# Fitting a minibinder helix to a *Saezia sanguinis* protein

The starting design was an 87-residue minibinder that lay against its target using only its first helix. That target was a pyridoxamine 5'-phosphate oxidase N-terminal domain-containing protein from *Saezia sanguinis*. Every structure and effect on binding described here came from computation, not experiment.

Target sequence: MGGKFSALVKTNQATLTDRVKNCIERSIFCWLATVDRNGEPHVSPREIFAAHEDTYFLIANVFSPGSIRNIRGNPKVSVSFVDMFLQQGFKLQGQAMVVSPVDAVFKNISQPLFLMANREFPIHNIISIQVEDVTPLIAPSYKLMPEVVPEAQARLLPGEDSAGHAG

Starting binder: DDEERRREMMIFEVKRMKFRLRKIRKVLIHFFRRQIRILRERKEDDGEGAELAEALIELIEELEEIAKTIFNKLEEFLDKLLEKLMD

The helix ran mostly across target loops. At one end, binder Phe12, Lys15 and Arg16 gathered around the target's Phe121, while Phe19 nestled among its Glu47, Ile48, Met116, Ala117 and Phe121. Binder Arg16 and Arg20 formed salt bridges with target Glu47, and Lys23 hydrogen-bonded to the target backbone.

Farther along, binder Ile24 touched target Ile28, and Val27, Leu28, Phe31 and Arg34 covered the target's Phe85 and Leu86. Binder His30 hydrogen-bonded to target Arg26, and Arg42 paired with target Glu147. Each candidate added mutations to the best design so far.

## Candidate 1: Asn22, Phe28, Ile35 and Gly42

With asparagine in place of Arg22, phenylalanine in place of Leu28, isoleucine in place of Gln35 and glycine in place of Arg42, predicted affinity declined relative to the starting design.

Phe28 met target Phe85 just as leucine had, but glycine gave up the salt bridge to target Glu147, and faint contacts at 22 and 35 vanished. The binder shifted, pulling Phe31 off target Leu86. These losses may have added up, and the mutations were dropped.

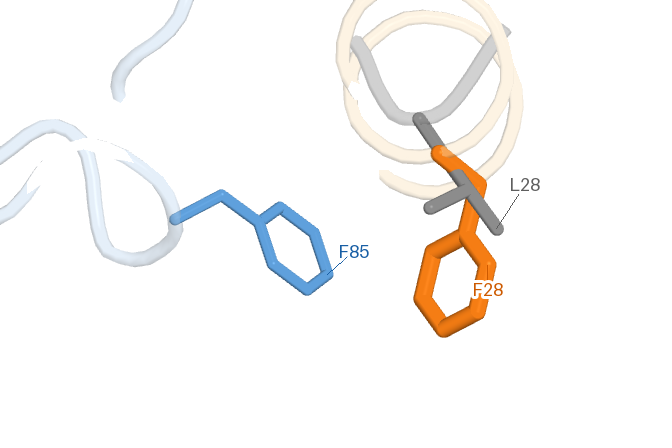
Phenylalanine in place of Leu28 beside target Phe85, with the old side chain in gray, the new one in orange and the target in blue. In every panel, a dashed line is a polar contact in that particular model; the text counts only contacts that most of the models share.

## Candidate 2: Glu28, Trp31, Glu34 and His37

With glutamate in place of Leu28, tryptophan in place of Phe31, glutamate in place of Arg34 and histidine in place of Arg37, modelled binding was weaker than for the starting design.

No reliable pose emerged, leaving the new contacts unknown. Leu28, Phe31 and Arg34 had covered the target's greasy Phe85 and Leu86, where a charge at 28 was plausibly unwelcome. The starting design stayed.

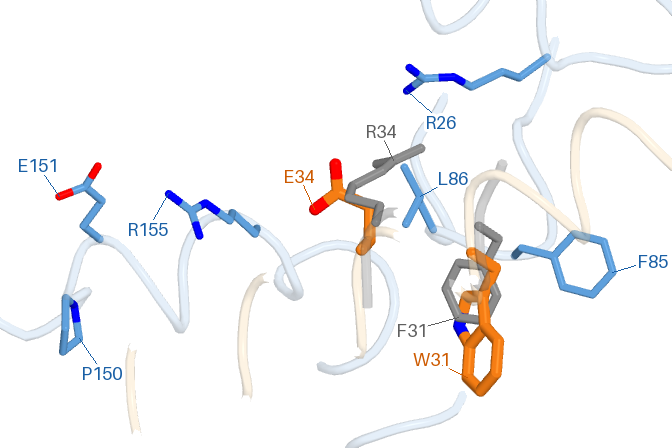
Tryptophan in place of Phe31 and glutamate in place of Arg34, near target Arg26, Phe85 and Leu86.

## Candidate 3: Met16, Asp34, Val38 and Gln41

After putting methionine in place of Arg16, aspartate in place of Arg34, valine in place of Ile38 and glutamine in place of Glu41, the computed interaction was about as strong as before.

Met16 kept target Phe121 but lost the bridge to Glu47. Asp34 traded target Leu86 for a salt bridge with Arg26, which binder His30 released. Positions 38 and 41 made no lasting contact. Gains and losses seemed to cancel, and nothing was kept.

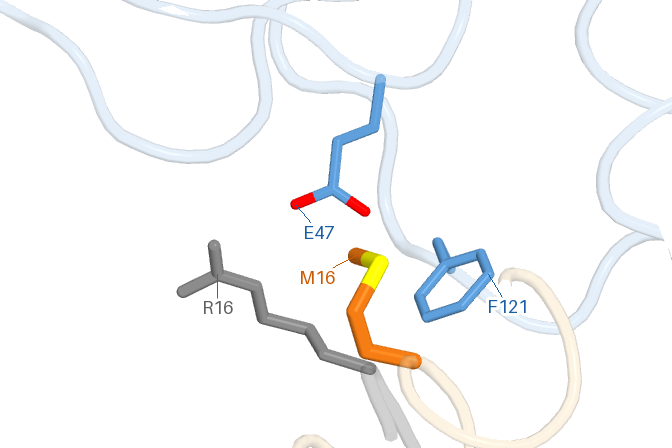
Methionine in place of Arg16, with target Glu47 and Phe121.

## Candidate 4: Gln20, Asp30, Val31 and Met38

With glutamine in place of Arg20, aspartate in place of His30, valine in place of Phe31 and methionine in place of Ile38, predicted binding suffered.

The binder could not be placed with confidence. It had lost the arginine paired with target Glu47, the histidine on Arg26 and the ring over Phe85 and Leu86, so no single cause stood out. The set was discarded.

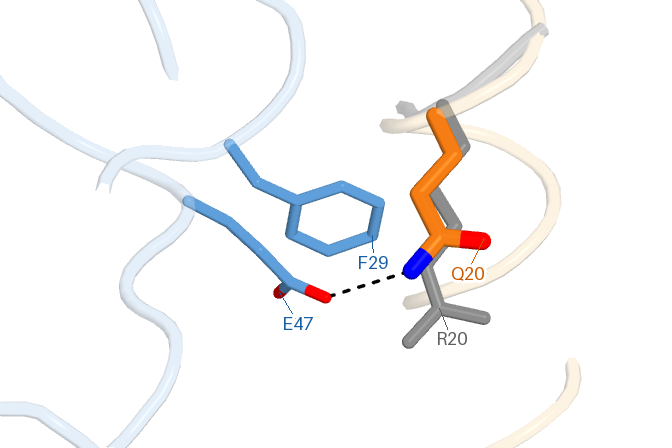
Glutamine in place of Arg20, with target Phe29 and Glu47.

## Candidate 5: Ile16, Leu20, Gln24 and Ala31

Modelling isoleucine in place of Arg16, leucine in place of Arg20, glutamine in place of Ile24 and alanine in place of Phe31 suggested poorer binding.

Both salt bridges to target Glu47 disappeared, although Ile16 held target Phe121 and Leu20 gained Phe29. Gln24 still touched target Ile28, while little Ala31 reached Phe85 but not Leu86. Thinner cover of that hydrophobic patch may have contributed. The starting design remained.

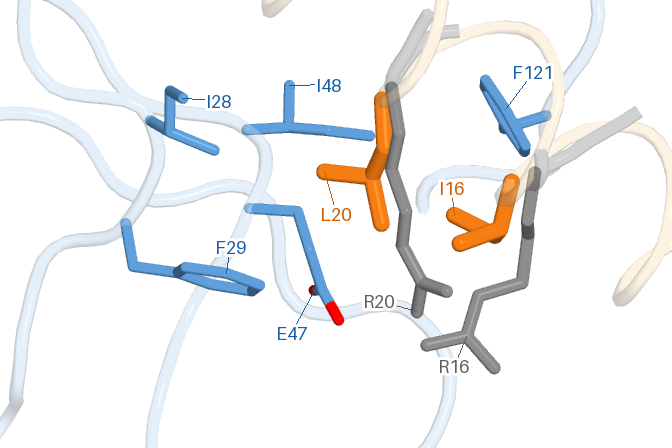
Leucine in place of Arg20 and isoleucine in place of Arg16, near target Phe29, Glu47 and Phe121.

## Candidate 6: Arg18 and Ala27

In this binder, arginine in place of Lys18 and alanine in place of Val27 boosted predicted binding.

Lys18 had lacked a steady partner, whereas the longer arginine formed a salt bridge with target Glu120. Ala27 kept target Phe85 but left Arg26, and in the shifted pose binder Lys15 also reached Glu120. The smaller side chain may have let the helix settle. Both mutations were carried forward.

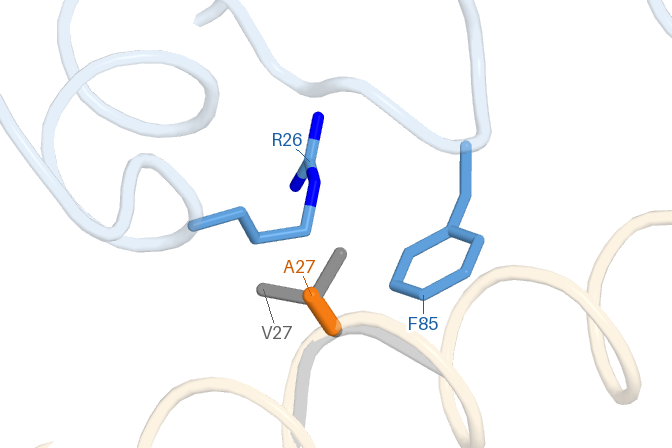
Alanine in place of Val27 near target Arg26 and Phe85, with the old binder laid onto the new pose.

## Candidate 7: Asn15, Tyr19 and Trp31

With asparagine in place of Lys15, tyrosine in place of Phe19 and tryptophan in place of Phe31, in silico affinity fell below that of the best design so far.

Trp31 preserved phenylalanine's contacts, but the other end moved. Asn15 left target Glu120 and Phe121, Tyr19 touched only target Ile48 and Leu115, and binder Arg18 lost its salt bridge. Disruption around Phe121 was the likely cost, and none was kept.

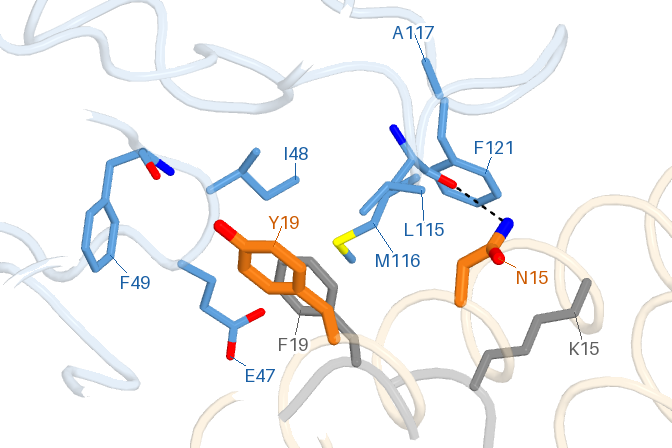
Tyrosine in place of Phe19 and asparagine in place of Lys15, near target Ile48, Leu115 and Phe121.

## Candidate 8: Leu19 and Thr24

With leucine in place of Phe19 and threonine in place of Ile24, predicted binding was about the same as for the best design so far.

The pose shifted, Leu19 retained only target Ile48, and Thr24 moved from target Ile28 to Phe85. The contacts did not explain why losing so much packing cost so little. Neither mutation was adopted.

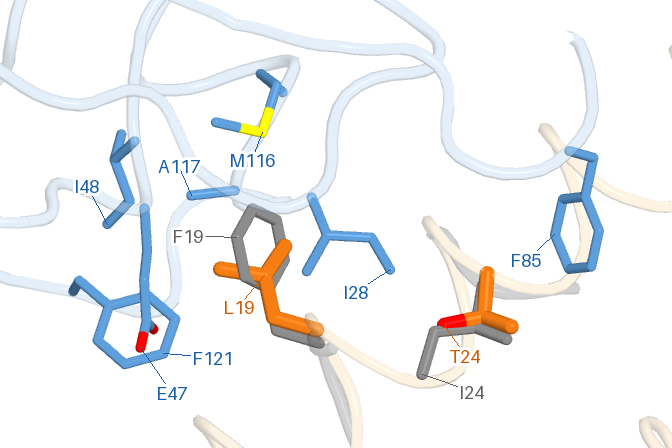
Leucine in place of Phe19 and threonine in place of Ile24, near target Ile28, Ile48 and Phe85.

## Candidate 9: Arg15 and Leu16

Arginine in place of Lys15 and leucine in place of Arg16 left the modelled interaction essentially undisturbed.

Despite a shift in pose, Arg15 lay against target Glu120 and Phe121 as lysine had. Leu16 touched target Glu47 and Phe121 without the salt bridge, suggesting that packing could substitute for charge there. The pair was not kept.

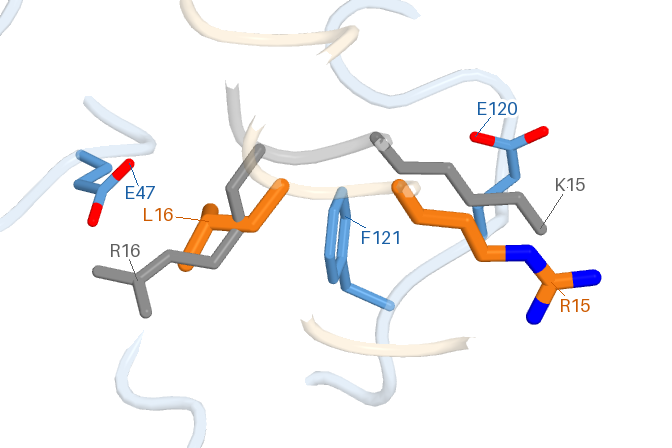
Arginine in place of Lys15 and leucine in place of Arg16, with target Glu47, Glu120 and Phe121.

## Candidate 10: Asp27, Met30 and Glu42

With aspartate in place of Ala27, methionine in place of His30 and glutamate in place of Arg42, computed binding suffered badly.

No dependable pose was found. Arg42 had by then only grazed the target, and His30 had rested on target Arg26. Ala27 had sat against target Phe85, making a charge forced onto that ring a reasonable suspect. All three were dropped.

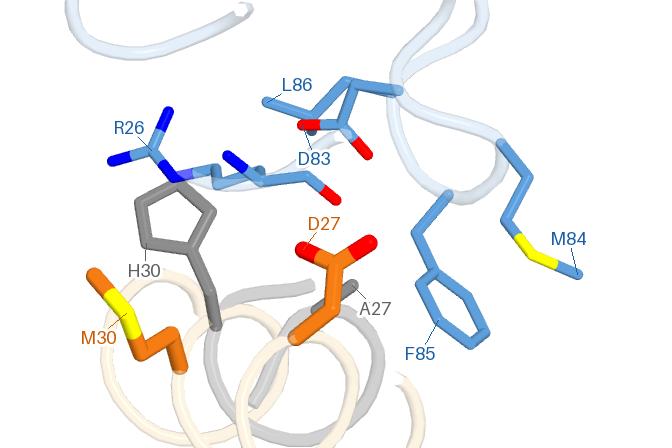
Aspartate in place of Ala27 and methionine in place of His30, near target Arg26, Asp83 and Phe85.

## Candidate 11: Lys18, Met20 and Asp28

Modelling lysine in place of Arg18, methionine in place of Arg20 and aspartate in place of Leu28 suggested much poorer binding.

The pose was again uncertain. The arginines bridging to target Glu120 and Glu47 were gone, and an acid replaced a leucine on target Phe85. Stripping water from a carboxylate is costly, which may have mattered here. The set was abandoned.

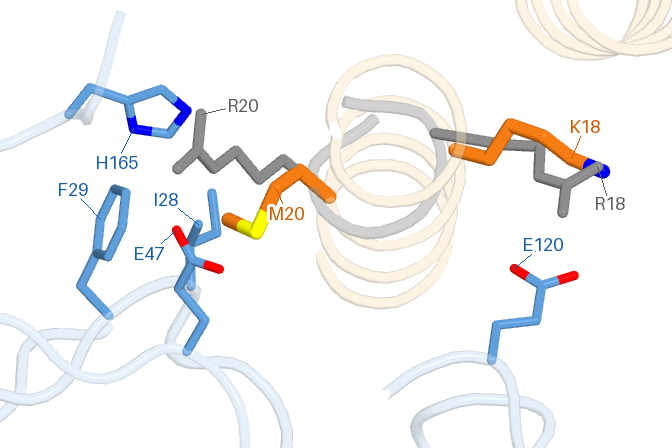
Methionine in place of Arg20 and lysine in place of Arg18, near target Phe29, Glu47 and Glu120.

## Candidate 12: Met16, Ile20, Tyr31 and Asp34

Together, methionine in place of Arg16, isoleucine in place of Arg20, tyrosine in place of Phe31 and aspartate in place of Arg34 strengthened predicted binding.

Both bridges to target Glu47 went, but Met16 lay against target Glu47 and Phe121, and Ile20 against Phe29. Asp34 swapped target Leu86 for a salt bridge with Arg26. The pose shifted, and binder Lys15 left Glu120.

Unlike Ala31 in candidate 5, Tyr31 still covered both Phe85 and Leu86, perhaps one reason the outcomes differed. All four mutations were carried forward.

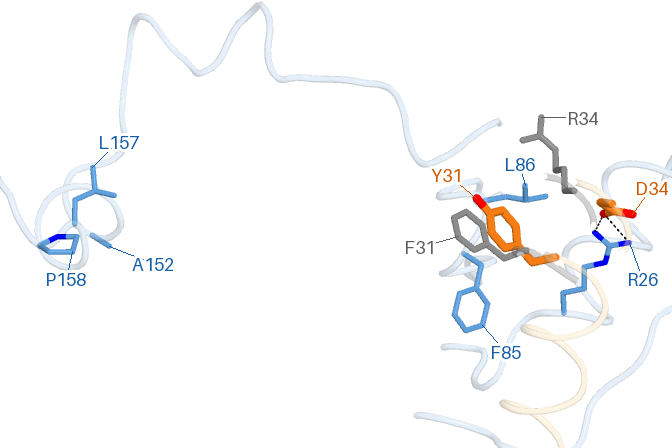
Tyrosine in place of Phe31 and aspartate in place of Arg34, near target Arg26, Phe85 and Leu86.

## Candidate 13: Arg15, Ala30 and Gln41

With arginine in place of Lys15, alanine in place of His30 and glutamine in place of Glu41, in silico affinity improved over the best design so far.

Arg15 touched target Glu120 as well as Phe121, restoring a contact that lysine had lost. That may explain why it accompanied a gain here but not in candidate 9. Ala30 still met target Arg26, possibly leaving it more room beside binder Asp34, while Gln41 had no steady partner. All three were kept.

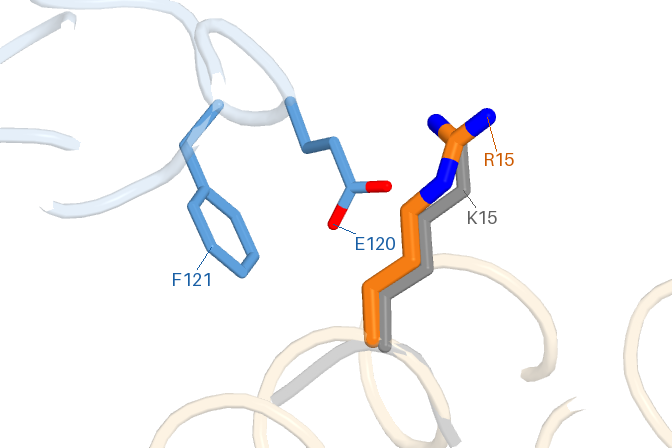
Arginine in place of Lys15, with target Glu120 and Phe121.

## Candidate 14: Lys18, Tyr19, Tyr24 and Gln28

With lysine in place of Arg18, tyrosine in place of Phe19, tyrosine in place of Ile24 and glutamine in place of Leu28, modelled binding was weaker.

This time Tyr19 kept phenylalanine's contacts and added a hydrogen bond to the backbone of target Glu47. However, Lys18 lost target Glu120, Tyr24 left target Ile28 for Met84 and Phe85, and Gln28 set a polar group against Phe85. Those changes apparently outweighed the new bond, and none was retained.

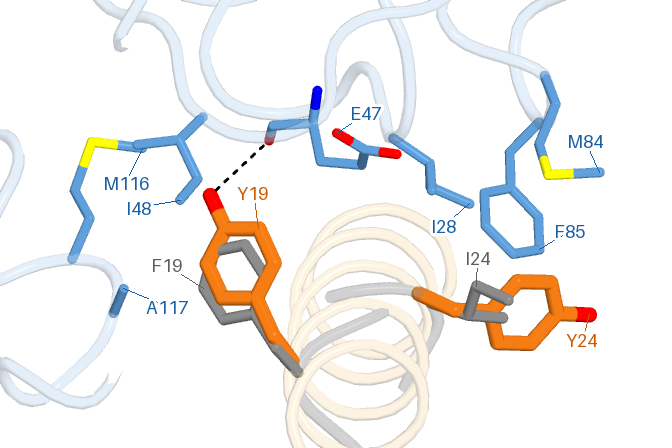
Tyrosine in place of Phe19 and of Ile24, near target Ile28, Glu47, Met84 and Phe85, with the old binder laid onto the new pose.

## Candidate 15: Gln15, Ile19 and Thr34

Glutamine in place of Arg15, isoleucine in place of Phe19 and threonine in place of Asp34 severely undermined the predicted interaction.

Gln15 hydrogen-bonded to the backbone of target Glu120, but Ile19 lost target Glu47 and Phe121, and Thr34 exchanged the Arg26 bridge for Leu86. As the helix moved, binder Arg18 lost its bridge and Ile20 left target Phe29. New contacts, including binder Lys26 with target Glu25, evidently did not compensate. The mutations were dropped.

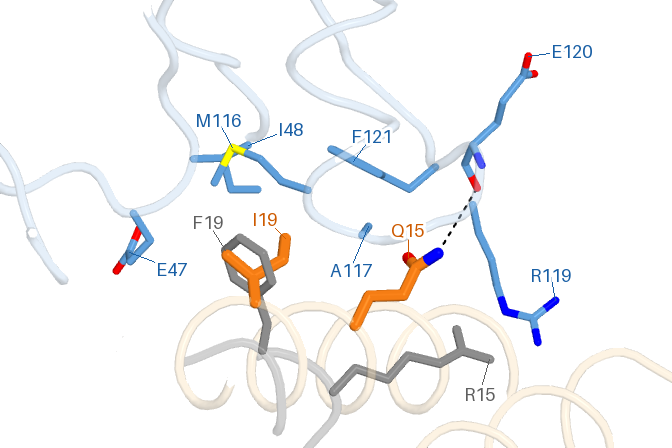
Isoleucine in place of Phe19 and glutamine in place of Arg15, near target Ile48, Glu120 and Phe121.

## The final design

Candidate 13 was the best overall, with a confidently modelled interface and far stronger predicted binding than the start. It carried Arg15, Met16, Arg18, Ile20, Ala27, Ala30, Tyr31, Asp34 and Gln41.

Final binder: DDEERRREMMIFEVRMMRFILRKIRKALIAYFRDQIRILRQRKEDDGEGAELAEALIELIEELEEIAKTIFNKLEEFLDKLLEKLMD

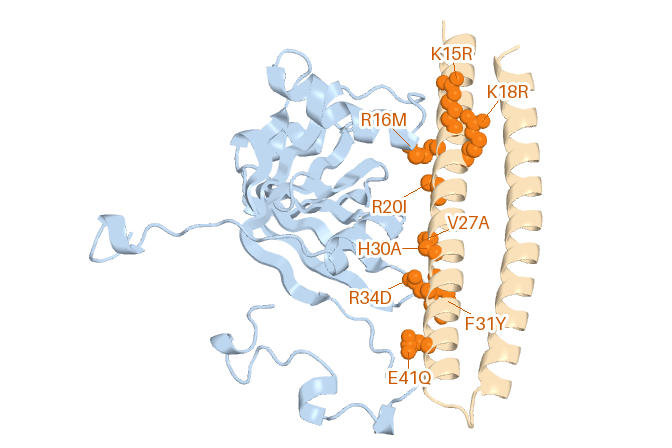
The final complex, with the target in pale blue, the binder in pale orange and side chains that differ from the start as orange spheres.

## What this target wants

The predictions favored a largely hydrophobic helix face with a salt bridge near each end: binder Arg18 to target Glu120, and Asp34 to target Arg26. Binder Phe12, Arg15, Met16 and Phe19 surrounded target Phe121, while Ile20 and Ile24 met target Phe29 and Ile28. Salt bridges to target Glu47 appeared dispensable. Binder Lys23 bonded to the backbone of target Ser27, Ile28 and Glu47, though neither it nor Phe12 was varied.

Around target Arg26, Phe85 and Leu86, the models favored small residues at binder positions 27 and 30, leucine at 28 and phenylalanine or tyrosine at 31.

They argued against acids at 27 or 28, small side chains at 31 and a return to lysine at 18. Replacing Phe19 never accompanied a predicted gain, although leucine was tolerated. Because mutations always came in groups, these preferences remain inferences about individual positions.